# Mutating a minibinder against a CopG family regulator

The binder covers a patch of loops and adjoining helices on its target, a CopG family transcriptional regulator from Euryarchaeota. This surface combines acidic side chains, a cluster of nonpolar residues and exposed loop backbone.

Target sequence: MFRKDSRSRTKRVRKLDMNRVKDFKWELDQILKELPESVKGNIKGSVYAKASKLGIKETKEFIIQKEKEGIISEEMGRKIVKLLYRYARYRS

Starting minibinder, 89 residues: SGPYTPADREALRLIAELRRSPYYKQYVKSLELIRELGSEEDIRKFVRYLRILADPKSSEEEKRKARKDIVNLNVANLQKVRAKRAAAQ

This is the structural model for those sequences.
């Protein structure tokens, strides 16, 4: 007889590991440092919100769109995606 | 987007010189945005920025500034596209 964890009743997806947010934000800032400050701030805020609330998949889609729009370089996009998966964990 | 102007052709030539840059695809997109909704001033600015990037005599500080200016230009032109699409709905 196995009782499901209360967390198993909700969808578990890859999201930002909330125990590692300071290190994540610092590394993200380093990747984005050559962007204009307002653009950097916008991307940092959106990435944090999407990765913490929606998931890594939705955040990756946002980054790919920013590459397509010419806001970030292809190299910068690859670095951000790699960073996302390094700081991800399965959770609700 | 219409026929390629002399400024458009100069931008294309400079972008080709920069094809090994990690920013190459970004510059290609920049030209696309300028040709769709940018002004004559925008293409002149873009050519100036590309000349800085392609010139081996440019300092790293000058190159960093030129890259930031190109990003700002892309943002401004994307806002024009978004505003146009919103007005059409």
């Amino acid at each position: 007889m196995f009782r499901k964890d209360s967390r198993s009743r909700t969808k578990r997806v890859r999201k930002l590991d909330m125990n590692r947010v300071k290190d994540f934000k610092w590394e993200l800032d380093q990747i984005l440092k050559e962007l204009p400050e307002s653009v950097k701030g916008n991307i940092k805020g959106s990435v944090y919100a999407k990765a913490s609330k929606l998931g890594i998949k939705e955040t990756k889609e946002f980054i790919i769109q920013k590459e397509k729009e010419g806001i970030i370089s292809e190299e910068m996009g690859r670095k951000i995606v790699k960073l996302l998966y390094r700081y991800a964990r399965y959770r609700s | 987007s219409g026929p390629y102007t002399p400024a458009d052709r100069e931008a294309l030539r400079l972008i080709a010189e920069l094809r090994r840059s990690p920013y190459y695809k970004q510059y290609v997109k920049s030209l696309e945005l300028i040709r769709e909704l940018g002004s004559e001033e925008d293409i002149r600015k873009f050519v100036r920025y590309l000349r800085i990037l392609a010139d081996p005599k440019s300092s790293e500080e000058e190159k960093r500034k030129a890259r930031k200016d190109i990003v700002n230009l892309n943002v401004a032109n994307l806002q024009k596209v978004r505003a146009k699409r919103a007005a059409a709905q």

The binder meets this surface mainly through helices 2 and 4. Each trial mutates the baseline, meaning the best design so far, and mutated positions always belong to the binder. All structures and binding effects here are predicted by computation, not measured in a laboratory.

## Trial 1

Changing A to E at position 16, R to K at position 48 and R to M at position 82 is predicted to be beneficial. Positions 16 and 48, in helices 1 and 3, make no lasting target contact before or after. In helix 4, R82 forms a salt bridge with target E69 but lies near the positive target K66, whereas M82 engages neither. Relief of that repulsion may outweigh the lost bridge, though no mutation is tested alone. All three enter the baseline.

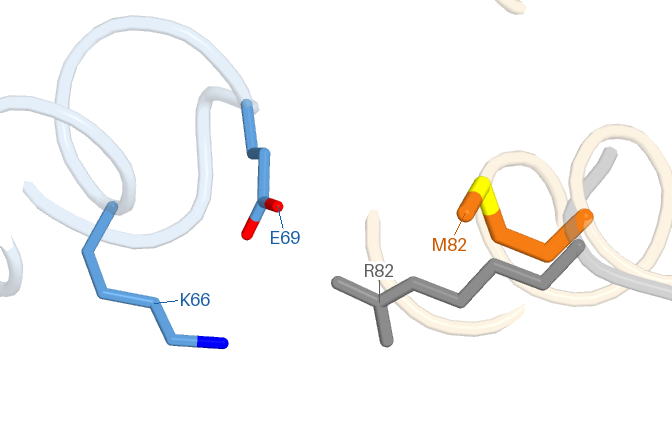
R to M at position 82 near target K66 and E69, with the old side chain gray, the new one orange and target residues blue. Each close-up shows one of several predicted models, with close polar atoms joined by dashes; the description keeps to bonds found in a majority of the models.

## Trial 2

Mutating P to G at position 22, Q to R at position 26 and N to Q at position 74 is predicted to be strongly deleterious. In the baseline, loop residue P22 rests against target E75, Q26 hydrogen-bonds to the backbone of target G70 and I71, and N74 bonds to that of target G70. The variant has no reliable bound arrangement, perhaps because longer side chains misplace these bonds. The baseline stays.

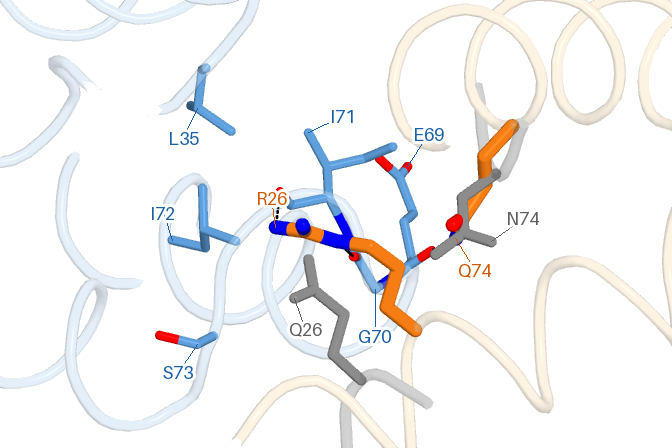
Q to R at position 26 and N to Q at position 74, around target G70 and I71.

## Trial 3

With L to Y at position 33, R to H at position 67 and N to Y at position 74, the design is predicted to bind much more weakly. Beforehand, L33 grazes target E69, R67 pairs with target E34, and N74 bonds to the target backbone. The new contacts are uncertain, but histidine is shorter than arginine and mostly uncharged, and the tyrosines may crowd the target loop. None is kept.

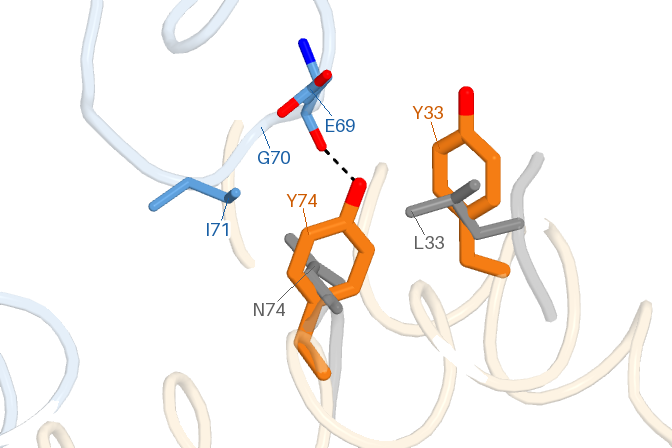
N to Y at position 74 and L to Y at position 33, beside target E69, G70 and I71.

## Trial 4

Together, Y to T at position 23, R to K at position 64 and L to I at position 78 are predicted to be very harmful. Y23 in helix 2 lies against target S73, which T23 only brushes. K64 loses the arginine's contact with target E34, while I78 still meets target E69 and I71. These modest changes do not readily explain so large an effect. The baseline is unchanged.

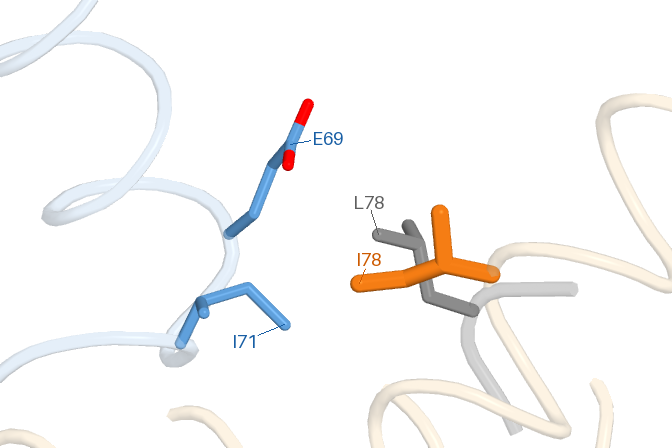
L to I at position 78, with target E69 and I71.

## Trial 5

Changing P to E at position 22, Y to H at position 23 and S to I at position 30 is predicted to be advantageous. E22 keeps the contact with target E75, H23 touches target S73 more lightly than tyrosine does, and I30 just reaches target G70, where serine has no stable partner.

Their neighbours in helix 2 also shift. Q26 gains packing against target I72 and S73, and K29 moves from target E69 and G70 to target K68. The benefit may come from a reseating of this helix. All three mutations join the baseline.

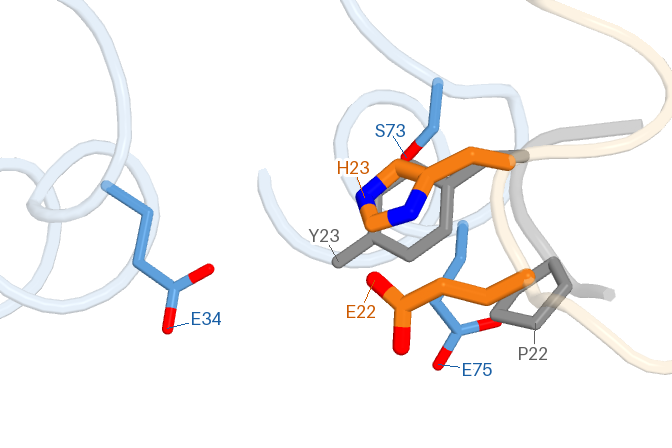
P to E at position 22 and Y to H at position 23, near target S73 and E75.

## Trial 6

The combination of K to L at position 25, I to V at position 30 and N to G at position 72 is predicted to be highly damaging. The variant cannot be placed reliably and is dropped. Leucine cannot reproduce the salt bridge from K25 to target E74, and valine shortens a side chain that scarcely reaches target G70. Glycine removes the side chain lying against target P36 and may also loosen helix 4.

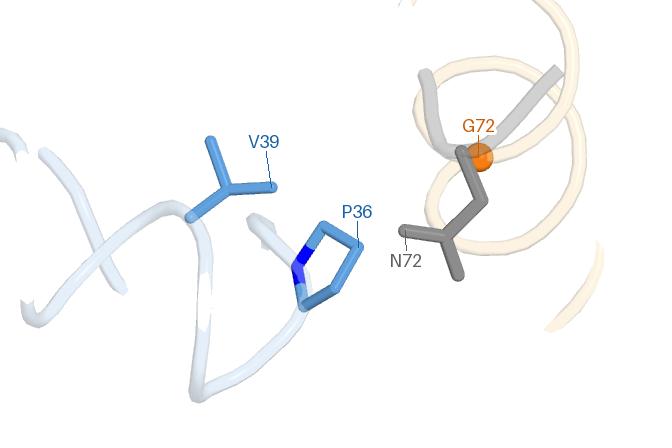
N to G at position 72, beside target P36 and V39.

## Trial 7

Mutating I to L at position 43, V to I at position 47 and N to A at position 74 is predicted to be severely deleterious. The first two are conservative changes in helix 3, at sites without persistent target contact. N74 now hydrogen-bonds to the backbone of target E69 and G70, which an alanine side chain cannot do. That loss plausibly explains why no convincing complex emerges, although altered packing within the binder could contribute. The baseline stands.

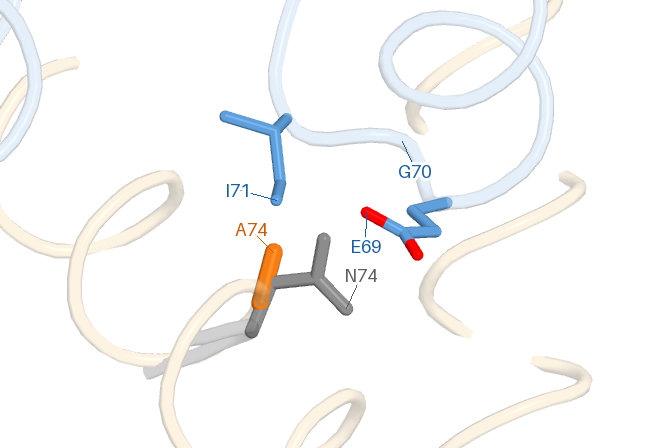
N to A at position 74, overlaid on the baseline pose with target E69, G70 and I71.

## Trial 8

A variant with R to L at position 64, K to I at position 68 and L to R at position 78 is predicted to bind far more weakly. R64 only skims target E34, but binder K68 lies along target E34, L35 and P36, and L78 covers target E69 and I71. The new geometry is unresolved. Isoleucine may lack lysine's reach, and arginine may bring charge into a partly nonpolar site. The variant is discarded.

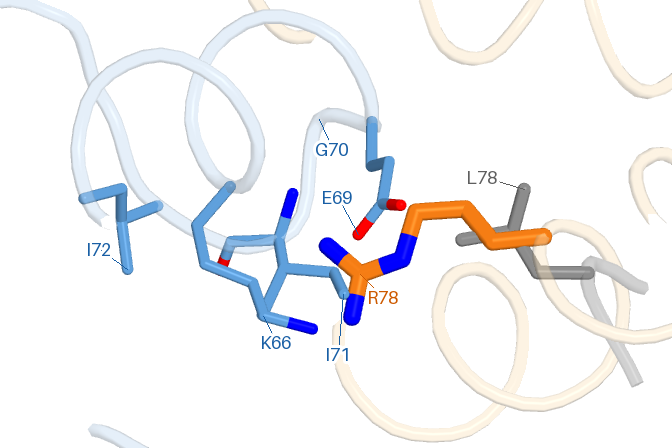
L to R at position 78, overlaid on the baseline pose near target K66, E69 and I71.

## Trial 9

Changing R to Q at position 64, V to T at position 75 and L to Y at position 78 is predicted to be very damaging. Q64 gives up a faint contact with target E34. T75, like valine, lightly touches target V39 and I71, but adds a hydroxyl near these nonpolar residues. Y78 retains target E69 and loses target I71. A poorer nonpolar fit is a possible cause, and the baseline remains.

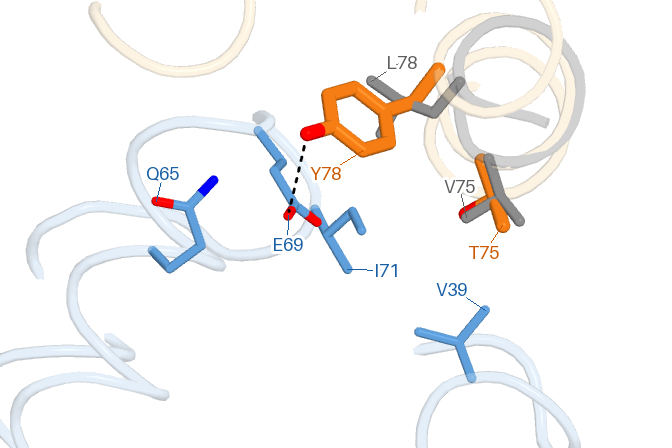
L to Y at position 78 and V to T at position 75, with target V39, E69 and I71.

## Trial 10

Combining L to I at position 33, R to A at position 67 and N to Y at position 74 is predicted to be strongly harmful. In the baseline, L33 sits against target E69, R67 bridges to target E34, and N74 holds the target backbone. No dependable binding mode remains, possibly because the charge and the small amide disappear together. Nothing is carried forward.

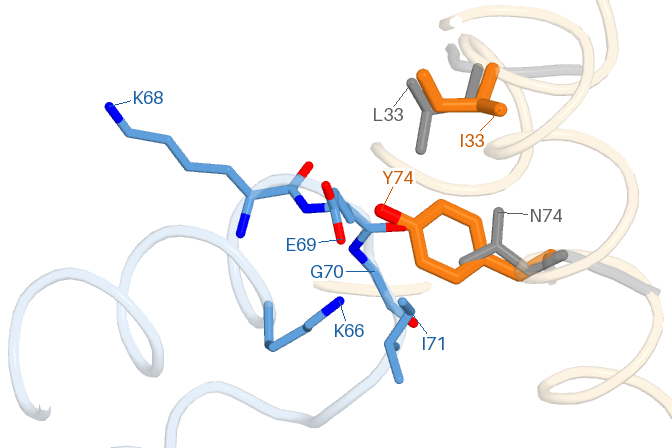
N to Y at position 74 and L to I at position 33, overlaid on the baseline pose near target E69 and G70.

## Trial 11

With I to Y at position 30, R to K at position 64 and V to S at position 75, the design is predicted to bind much more weakly. The original residues touch the target only lightly: I30 at target G70, R64 at target E34, and V75 at target V39 and I71. The variant's placement is unclear. Tyrosine may need too much room, and serine may suit the nonpolar cluster poorly. The baseline holds.

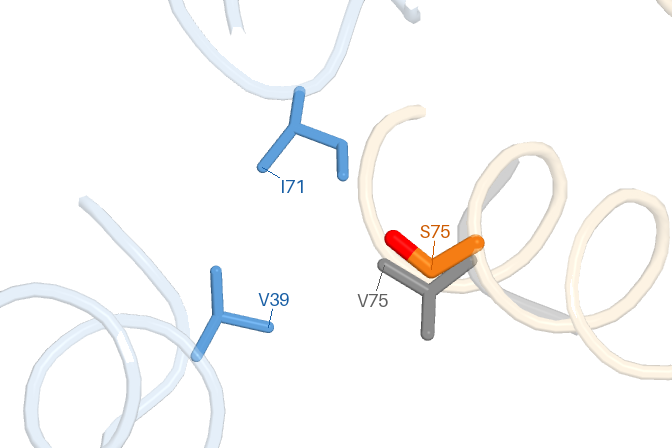
V to S at position 75, overlaid on the baseline pose with target V39 and I71.

## Trial 12

Mutating K to D at position 29, L to I at position 33 and N to S at position 74 is predicted to be highly deleterious. K29 contacts target K68, so aspartate might seem a good charge partner, yet no well-defined complex results. Aspartate and serine may be too short, the latter for the backbone bonds of N74, while isoleucine reshapes the surface facing target E69. None is retained.

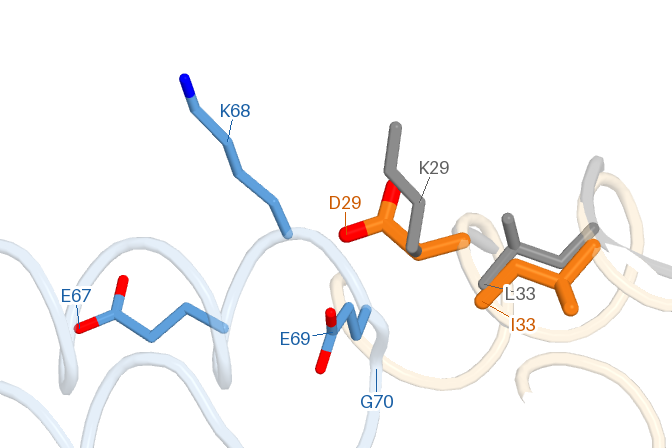
K to D at position 29 and L to I at position 33, overlaid on the baseline pose near target K68 and E69.

## Trial 13

Together, K to Y at position 25, I to A at position 30 and V to Y at position 71 are predicted to be severely damaging. They remove the charge paired with target E74, trim the side chain near target G70, and enlarge a valine nestled against target L35, P36 and V39. The new contacts cannot be trusted, but tyrosine may well overfill that cluster. The baseline stays.

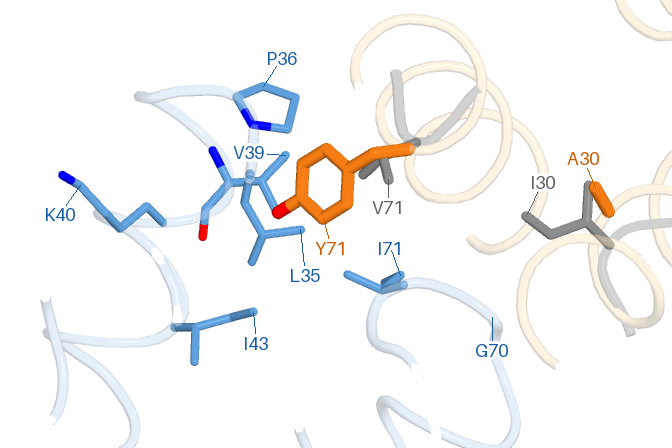
V to Y at position 71 and I to A at position 30, overlaid on the baseline pose with target L35, P36, V39 and G70.

## Trial 14

Changing K to Q at position 25, R to M at position 67 and K to E at position 68 is predicted to be very harmful. Q25 and M67 lack the charges that bridge to target E74 and E34, and E68 puts an acid where lysine lies alongside target E34. Poorer charge matching probably contributes to the absence of a credible bound structure. The variant is set aside.

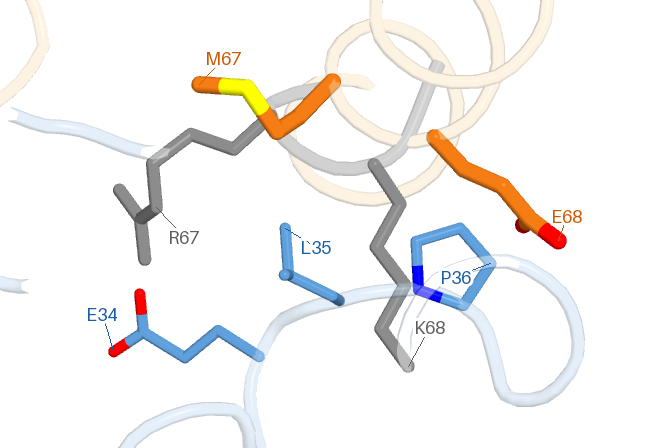
K to E at position 68 and R to M at position 67, with target E34, L35 and P36.

## Trial 15

A design carrying I to Q at position 30, K to I at position 68 and N to D at position 74 is predicted to bind far more weakly. Its position on the target is uncertain. Q30 adds polarity near target G70, and I68 may fit target E34, L35 and P36 less well than lysine. Aspartate resembles asparagine in shape but cannot donate hydrogen bonds to backbone carbonyls. The baseline is kept.

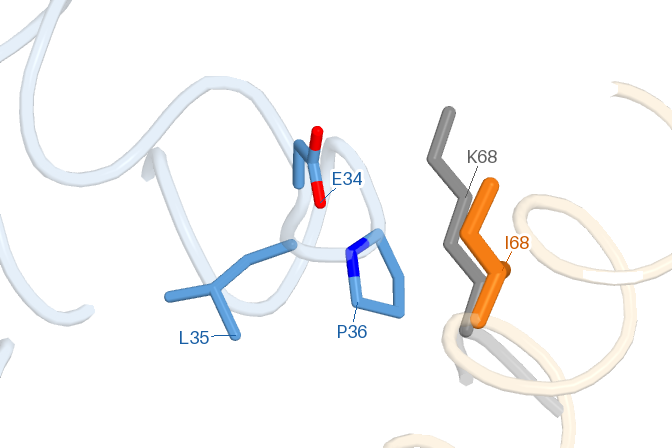
K to I at position 68, overlaid on the baseline pose with target E34, L35 and P36.

## Trial 16

Mutating K to R at position 25, L to M at position 78 and Q to E at position 79 is predicted to be strongly deleterious. R25 preserves the salt bridge to target E74 and adds packing there. However, M78 loses target I71 while keeping target E69, and binder K29 leaves target K68. Position 79 has no stable contact either way. Lost packing and added negative charge may both matter. The baseline stands.

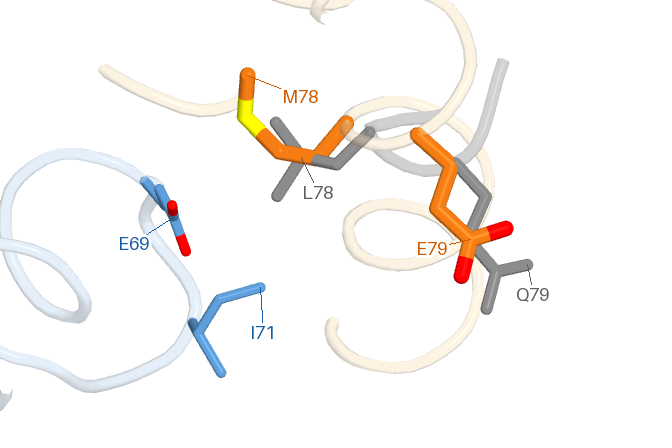
L to M at position 78 and Q to E at position 79, with target E69 and I71.

## Trial 17

Combining L to E at position 33, V to L at position 71 and L to V at position 78 is predicted to be highly damaging. No reliable complex is obtained. E33 may repel target E69, which leucine contacts. L71 may crowd target L35, P36 and V39, and V78 may fall short of target I71. These mutations are not adopted.

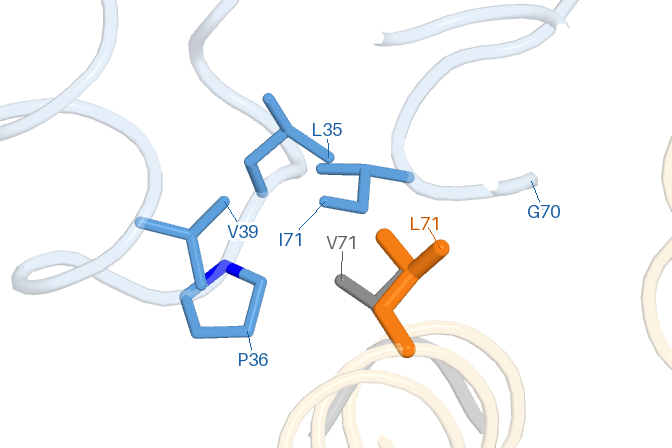
V to L at position 71, overlaid on the baseline pose near target L35, P36 and V39.

## What this target wants from a binder

The best design comes from trial 5 and is predicted to bind far more tightly than the start, with a confidently modelled interface. It carries E16, K48 and M82 from trial 1, plus E22, H23 and I30.

Final sequence: SGPYTPADREALRLIEELRRSEHYKQYVKILELIRELGSEEDIRKFVKYLRILADPKSSEEEKRKARKDIVNLNVANLQKVMAKRAAAQ

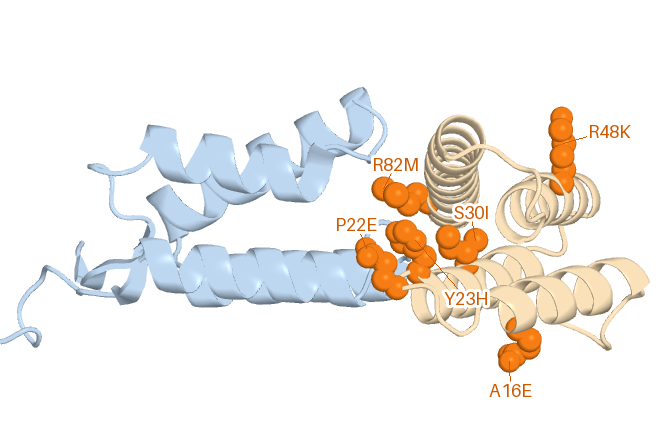
The final complex, with the target pale blue, the binder pale orange and side chains that differ from the start as orange spheres.

Because mutations always come in groups, preferences at single positions are inferences. The predictions favor amides at binder Q26 and N74, which hydrogen-bond to the target backbone from E69 to I71. Every variant replacing N74 fares much worse. They also favor positive side chains at binder positions 25 and 67, opposite target E74 and E34.

For packing, the predictions favor a long lysine at binder position 68, a compact valine at 71 and asparagine at 72, all around target P36. Leucine suits binder positions 33 and 78 against target E69, with L78 also reaching target I71.

They disfavor removing the salt bridges to target E34 and E74, enlarging binder V71, making V75 polar or reshaping L78. Positive charge is not needed everywhere on this acidic patch: at binder position 82, near target K66, the favored design carries neutral methionine.